# Nanobody mutations against a Cratoxylum Clp protease subunit

The target is the ATP-dependent Clp protease proteolytic subunit from Cratoxylum.

Target sequence: MPIGVPKVPFEDSEDDFLYEEERDNCLYSERILFLNRKINNELTTNIISLLLYLSGEDDDEDVTMFINSPGGFLQPGLSIYDTMQSLPLEIRTVGLGMVASTASLILAGGETEKRYAFPHARIMIHQPAGGSSIELPSELALDADELLALRERVLMEYAYQTGKDPEIISRDMERDHFMSAQEAKDYGIIDRILTKNREDGNYR

Starting nanobody, numbered sequentially along the chain: QVQLVESGGGLVQAGGSLRLSCAASGFTFSDYYMAWYRQAPGKEREWVAAIAGYTDSTKYADSVKGRFTISRDNAKNTVYLQMNSLKPEDTAVYYCYVRLFGSYWGQGTQVTVSA

The predicted pose of the binder on its target:
Amino acid sequence: MPIGVPKVPFEDSEDDFLYEEERDNCLYSERILFLNRKINNELTTNIISLLLYLSGEDDDEDVTMFINSPGGFLQPGLSIYDTMQSLPLEIRTVGLGMVASTASLILAGGETEKRYAFPHARIMIHQPAGGSSIELPSELALDADELLALRERVLMEYAYQTGKDPEIISRDMERDHFMSAQEAKDYGIIDRILTKNREDGNYR
Amino acid sequence: QVQLVESGGGLVQAGGSLRLSCAASGFTFSDYYMAWYRQAPGKEREWVAAIAGYTDSTKYADSVKGRFTISRDNAKNTVYLQMNSLKPEDTAVYYCYVRLFGSYWGQGTQVTVSA
């Protein structure tokens, strides 16, 4: 169970154990999601289900997604990203700890002016590669053409979300390109670095 | 062959409007990132506006937000940049761009905004 998840029963259930297991990635009443581990099919299904549920509950109220993830399988991660882009729901993204690979695209995919990071977050982009970054069914393998198409898609989405020169993004993606929170802001991945202001106690 | 041809540039007084067009051939716009860039004399090329391939969502540079509108007409394979409230600082060569397994640029169209 993630740290800070409230112990609030689901409104239609008496079984607190089921609520707690179903809420590993969510604070329902606060409309907060956690993308907090390696992206695989199970996490992706859970995050997408929660996004659809929260959008169905109220698509005029923001959802906040905290992201601390090394990335993971590309297609599952792109499914989260595509869901975020297709819903009428506005999603705030908040990067912390390590936000790498596909997770950094999800961070950049937050609502314009609502993409944040904590001051010591580390953000990384790189191009998709075969093997562990691509989930392959036992009877299906990606060839070079499909991997190139996925790379181009990821590149186009970064270019769209950041406004950065696509040739610069393409070059930076050839290797692990690590950024501080400030560098990620300058790159266009986030809009604001969160700091606590003593006078009002709110993040900035 | 992928070809991009810009048109609609010219001389206009400050406060005026122009609409740039970028006619494309050799591919279908609906699936691809399209953008406008500009380059003023002696300056580096800068991004102006973009339109997403799947959703027609748009984004703008801060310097043009609220004044410029990017759009596209998939039936005519044409992307547009409507430029309103033009300022002398908008003077540049404007380039259409598409990413299609590589970068493709139009040849550019000059926009000159007189004081």
């Amino acid at each position: 169970m993630p740290i800070g998840v409230p112990k609030v029963p689901f409104e239609d259930s008496e079984d607190d154990f089921l609520y707690e297991e179903e809420r590993d990635n969510c604070l329902y009443s606060e409309r907060i999601l956690f993308l907090n581990r390696k992206i695989n099919n199970e996490l992706t299904t859970n995050i997408i289900s929660l996004l659809l549920y929260l959008s169905g509950e109220d698509d005029d109220e923001d959802v906040t997604m905290f992201i601390n993830s090394p990335g993971g399988f590309l297609q599952p991660g792109l499914s989260i990203y595509d869901t975020m882009q297709s819903l009428p729901l506005e999603i705030r993204t908040v990067g912390l700890g390590m936000v790498a690979s596909t997770a950094s695209l999800i961070l950049a995919g937050g609502e314009t002016e609502k993409r944040y990071a904590f001051p010591h977050a580390r953000i990384m982009i790189h191009q998709p590669a075969g093997g562990s970054s691509i989930e392959l069914p036992s009877e299906l393998a990606l060839d070079a053409d499909e991997l190139l198409a996925l790379r181009e898609r990821v590149l186009m989405e970064y270019a769209y979300q950041t406004g950065k020169d696509p040739e610069i993004i393409s070059r930076d993606m050839e290797r692990d390109h690590f950024m501080s929170a400030q560098e990620a802001k300058d790159y266009g991945i986030i809009d604001r670095i969160l700091t606590k202001n003593r006078e009002d106690g709110n993040y900035r | 062959q992928v070809q991009l041809v810009e048109s609609g540039g010219g001389l206009v007084q400050a406060g005026g409007s122009l609409r740039l067009s970028c006619a494309a051939s050799g591919f279908t716009f609906s699936d691809y990132y399209m953008a406008w860039y500009r380059q003023a004399p002696g300056k580096e090329r800068e991004w102006v506006a973009a339109i997403a391939g799947y959703t027609d969502s748009t984004k703008y540079a801060d310097s043009v937000k609220g004044r410029f509108t990017i759009s596209r007409d998939n039936a005519k394979n044409t992307v547009y940049l409507q430029m309103n409230s033009l300022k002398p600082e908008d003077t540049a060569v404007y380039y259409c761009y598409v990413r299609l397994f590589g970068s493709y640029w139009g040849q550019g169209t000059q926009v000159t905004v007189s004081a």

All structures and outcomes here come from computational prediction, not from measurement.

## Y33F and S103L

In the starting design, Y33 of CDR1 rests against the target's M156, A159 and Y160, while S103 of CDR3 hydrogen-bonds to the target's E167. This variant removes both hydroxyls with Y33F and S103L.

It underperforms badly in silico, so the starting design remains the current lead. The prediction yields no reliable binding pose. Either hydroxyl might matter, but the paired mutations cannot be judged separately.

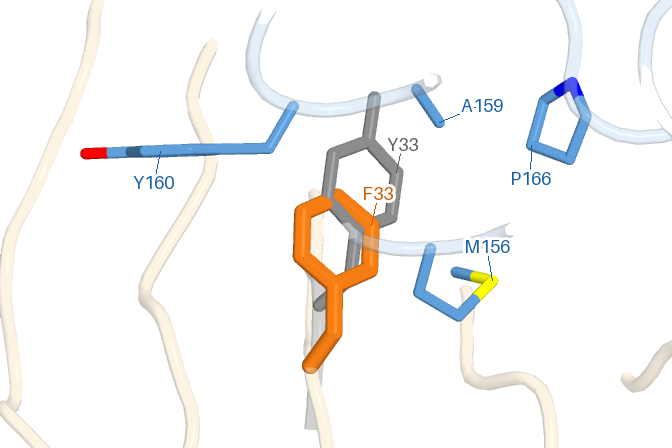
Y33F near target residues M156, A159, Y160 and P166, with the old side chain gray, the new one orange and the target's residues blue. Only one of the repeated predictions is pictured each time, with dashes for its possible hydrogen bonds; some don't hold up in repeat predictions, and the text doesn't count them.

## R99G

R99 in CDR3 forms salt bridges with the target's E152 and E167, lies against L155 and M156, and sits near the positively charged R151. R99G removes the whole side chain.

The modelled interface improves greatly, and this variant becomes the current lead. G99 only grazes the target's M156, but other binder residues engage: R45 gains a salt bridge to E167, A50 meets Y160, and Y97 meets M156. The binder's S103 loses its hydrogen bond to E167. Removing the arginine probably relieves repulsion from the target's R151 and lets the nanobody settle differently, which can be worth more than two salt bridges.

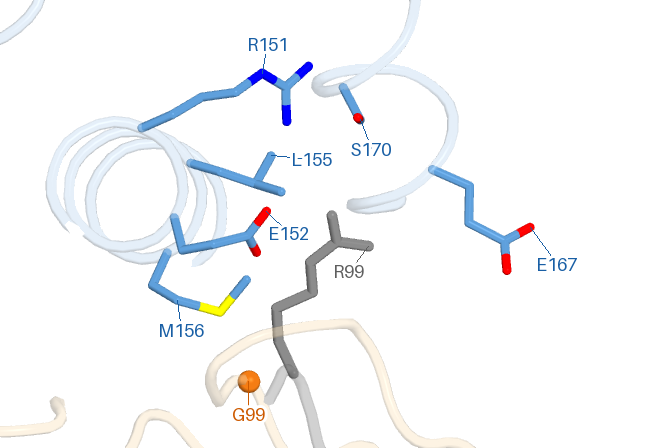
R99G with target residues R151, E152, L155, M156 and E167.

## L100S

The neighbouring CDR3 residue, L100, makes only glancing contact with the target's E152 and M156. L100S replaces it with a small polar residue.

The mutation is predicted to boost binding and is carried forward. S100 has the same faint contacts, so these do not explain the gain. Serine may simply suit a position where leucine finds little to bury itself against.

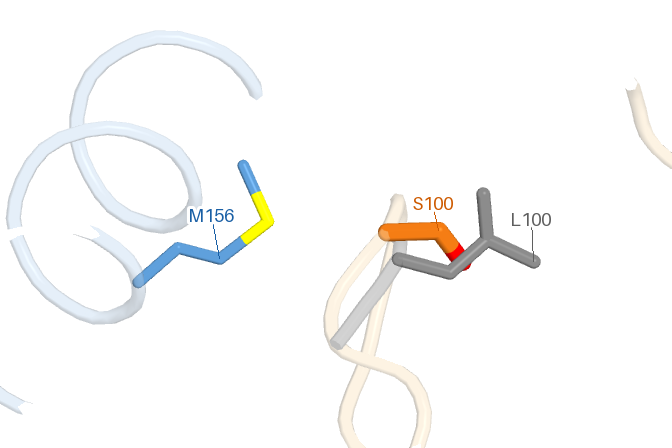
L100S beside the target's M156.

## Y32T and A52R

Y32 in CDR1 brushes the target's M156, and A52 in CDR2 lies against the target's Y160. This variant combines Y32T with A52R.

It outperforms the current lead in silico and takes its place. T32 has no persistent target contact. R52 keeps the contact with the target's Y160, lies along Q85 and hydrogen-bonds to it, and forms a salt bridge with E157. Arginine can cover a ring with its long stem while its charged tip reaches polar partners. That makes A52R the likelier contributor, although this pair alone cannot establish it.

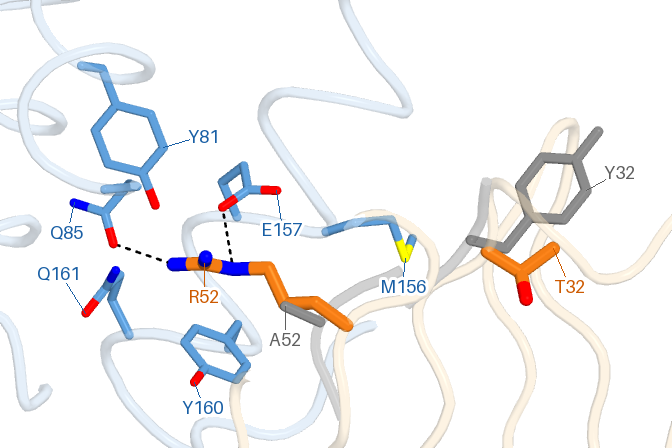
A52R and Y32T, with target residues including Q85, M156, E157 and Y160.

## K59S

K59 in CDR2 lies against the target's Y160 and hydrogen-bonds to both the side chain and backbone of Q161, close to the like charge of R115. K59S makes it short and neutral.

The result is a large predicted loss, and the mutation is dropped. No dependable pose emerges. Serine is presumably too short to supply the lysine's contacts, and any relief from charge repulsion fails to compensate.

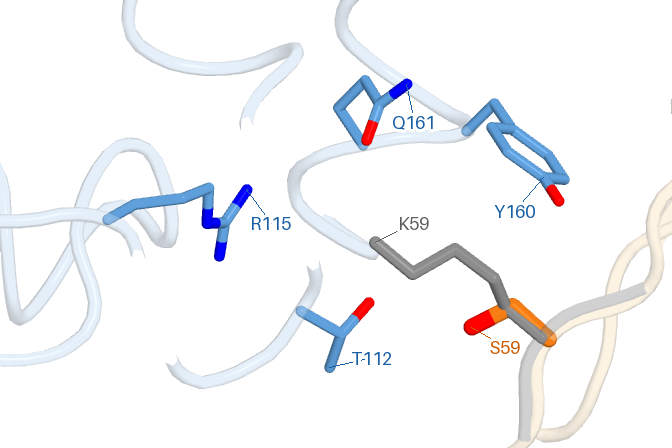
K59S laid onto the earlier design's pose, with target residues T112, R115, Y160 and Q161.

## G99A

The binder's G99 just skims the target's M156. G99A adds a single methyl group.

The modelled interface deteriorates, so glycine stays. A99 does contact the target's M156, but the binder's Y97 loses its hold on that methionine, and F101 leaves the target's A149. The new contact seems to come at the expense of more useful ones nearby.

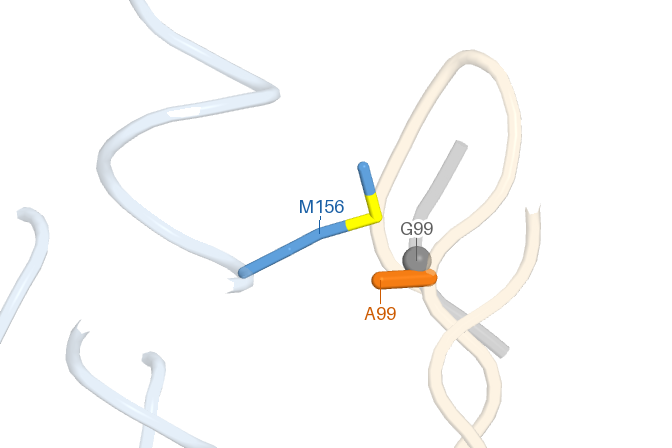
G99A next to the target's M156.

## G99F

G99F puts an aromatic ring at the same CDR3 position, where glycine hardly reaches the target's M156.

This mutation is expected to hurt and is not kept. F99 spreads across the target's E152, L155 and M156. Meanwhile, the binder's Y97 again loses M156, R45 loses its salt bridge to E167, and R52 fits less closely against Q85. The ring probably shifts how the rest of the nanobody sits.

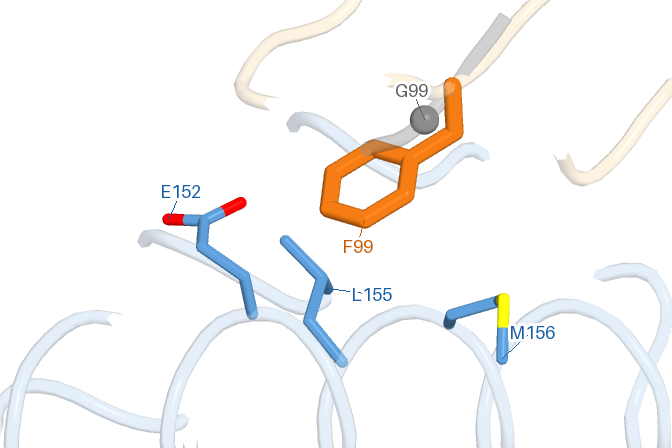
G99F with target residues E152, L155 and M156.

## R52T and G99V

The binder's R52 engages the target's Q85, E157 and Y160, while G99 lightly touches M156. R52T and G99V put a short, branched side chain at each position.

Predicted binding diminishes sharply, leaving the current lead in place. T52 retains only the target's Y160, and V99 contacts E152 and M156. The binder's K59 also loses its hydrogen bond to the backbone of the target's Q161. The missing polar contacts are a plausible cause, but valine may contribute too.

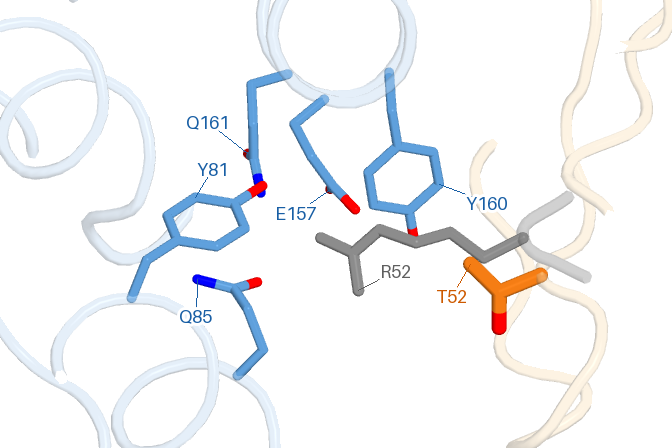
R52T with target residues Y81, Q85, E157, Y160 and Q161.

## Y33W and T58L

The binder's Y33 covers the target's M156, A159 and Y160, and T58 in CDR2 makes a backbone hydrogen bond to Y160. The variant enlarges both with Y33W and T58L.

It underperforms the current lead by a wide margin in silico and is set aside. W33 keeps the target's M156 and Y160 but loses A159, while L58 only grazes Y160, without the hydrogen bond. Tryptophan may fit this patch less well than tyrosine, though neither mutation is isolated here.

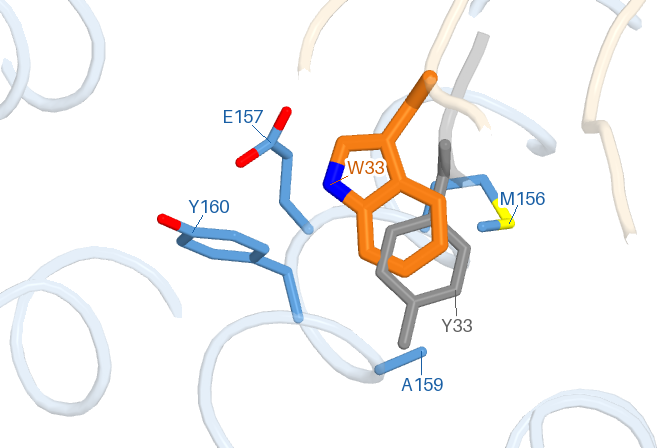
Y33W with target residues M156, E157, A159 and Y160.

## Y54S

Y54 in CDR2 has no lasting contact with the target. Y54S trades its ring for a small side chain.

The predicted outcome is essentially unchanged, and the current lead keeps tyrosine. S54 makes no lasting contact either, which likely explains the tolerance. The binder's F101 loses the target's A149 at no evident cost, suggesting that this contact is minor.

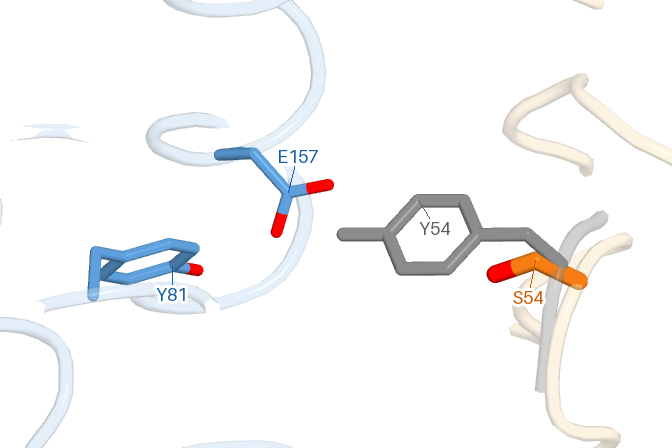
Y54S near the target's Y81 and E157.

## Y97D

Y97 in CDR3 lies against the target's M156 and P166. Y97D replaces it with a short, acidic residue.

A large predicted loss follows, and Y97 is retained. D97 scarcely reaches the target's P166. The binder's W105 loses P166 as well, R45 loses its salt bridge to E167, and F101 moves from A149 to L155 and M156. Aspartate probably leaves the nonpolar surface poorly covered, and its charge may be unwelcome near the target's D165 and E167.

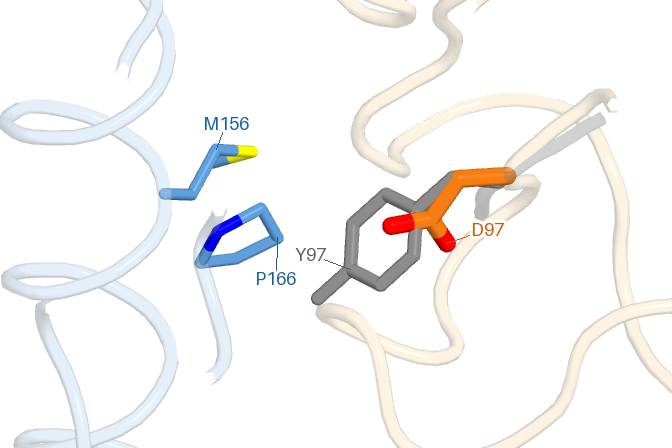
Y97D with target residues M156 and P166.

## R52G

R52G, made on its own, removes the binder side chain that reaches the target's Q85, E157 and Y160.

The mutation is predicted to diminish binding, so arginine stays. G52 keeps only a faint contact with the target's Y160. As in the variant containing R52T, the binder's K59 loses its hydrogen bond to the Q161 backbone. This supports a real contribution from R52, both directly and perhaps by holding CDR2 in position.

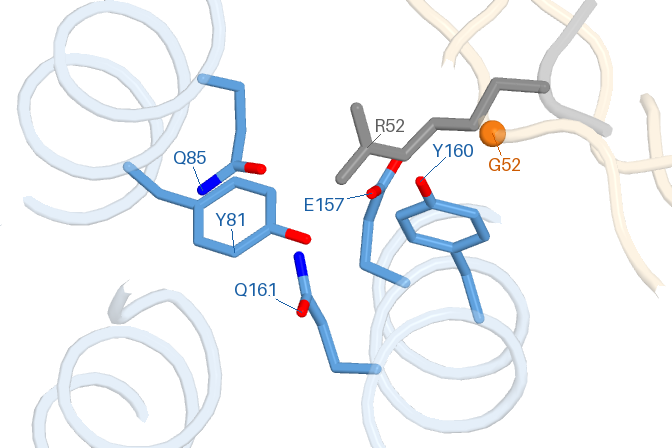
R52G with target residues Y81, Q85, E157, Y160 and Q161.

## G99L

G99L introduces a flexible, nonpolar side chain where the binder's glycine sits at the edge of the target's M156.

The variant performs about as well as the current lead in silico and is not carried forward. L99 contacts the target's L155 and M156. The binder's F101 gains contact and a backbone hydrogen bond with E152, and S103 meets E167. In exchange, the binder's Y37 loses P166, and R45 loses its salt bridges to D165 and E167.

These changes apparently cancel. Since leucine is tolerated and the smaller alanine is not, size alone cannot explain position 99. It may matter that leucine, unlike alanine or phenylalanine, leaves the binder's Y97 against the target's M156.

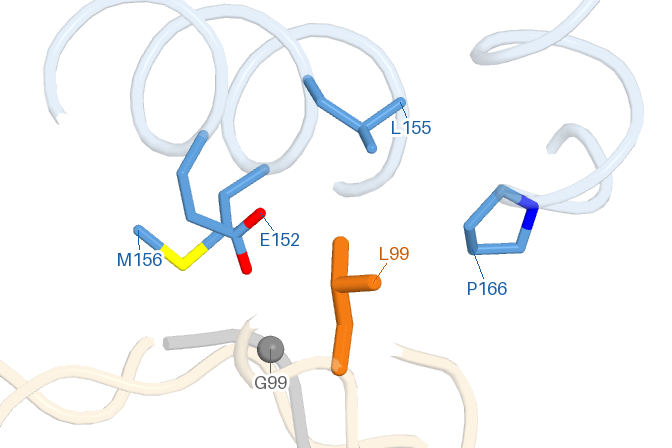
G99L with target residues E152, L155, M156 and P166.

## T58E

The binder's T58 makes a backbone hydrogen bond to the target's Y160. T58E gives it a longer, acidic side chain.

The modelled interface holds about level, and threonine is kept. E58 loses the hydrogen bond and only brushes the target's Y160, but the binder's S57 now contacts that ring, perhaps compensating. The binder's F101 again lets go of the target's A149. The hydrogen bond therefore looks dispensable, which tentatively points to Y33W in the earlier loss with T58L.

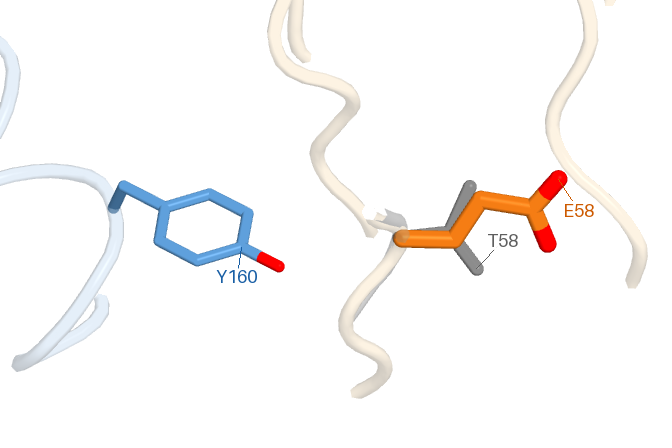
T58E beside the target's Y160.

## Y33A

Y33A cuts back to a methyl group the binder ring that spans the target's M156, A159 and Y160.

The mutation is expected to hurt severely and is discarded. The prediction no longer settles on a credible pose. This single change isolates position 33 and suggests that its tyrosine is a central anchor. Whether the hydroxyl itself is needed remains open.

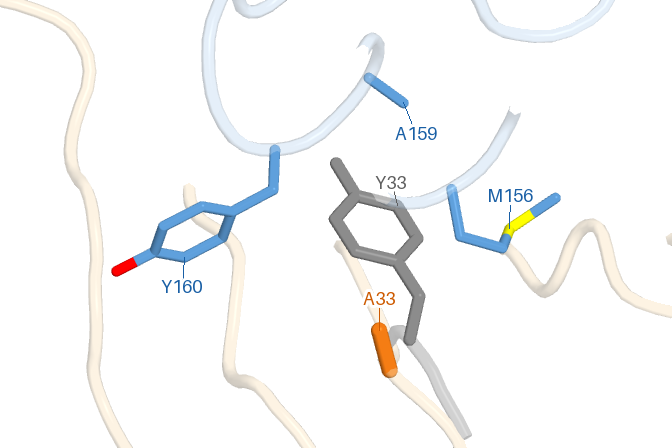
Y33A laid onto the earlier design's pose, with target residues M156, A159 and Y160.

## The final design

The best design overall carries Y32T, A52R, R99G and L100S. It far outperforms the start in silico, and its interface is predicted with confidence.

Final sequence: QVQLVESGGGLVQAGGSLRLSCAASGFTFSDTYMAWYRQAPGKEREWVAAIRGYTDSTKYADSVKGRFTISRDNAKNTVYLQMNSLKPEDTAVYYCYVGSFGSYWGQGTQVTVSA

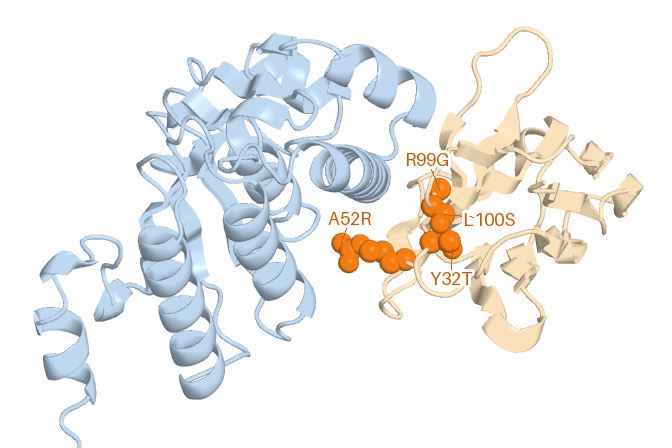
The whole final complex, with the target pale blue, the binder pale orange and the side chains that differ from the start as orange spheres.

## What this target wants from a binder

The predictions favor aromatic cover for the target's helical residues M156, A159, Y160 and P166, supplied by the binder's Y33 and Y97. They also favor long, basic side chains in CDR2: R52 to reach the target's Q85 and E157, and K59 to reach Q161, with both lying against Y160.

The nanobody framework completes the modelled interface, although these positions are not mutated here. Its R45 pairs with the target's D165 and E167, W47 covers G163, and Y37 and W105 contact P166 while hydrogen-bonding to the K164 backbone and E167, respectively.

In the binder's CDR3, the predictions favor glycine at 99, with leucine about equal, and serine over leucine at 100. Binder positions 54 and 58 each tolerate the single substitution tried. The predictions argue against shrinking Y33, R52 or K59, placing aspartate at 97, or using arginine, alanine or phenylalanine at 99, where extra contacts appear to cost better ones elsewhere.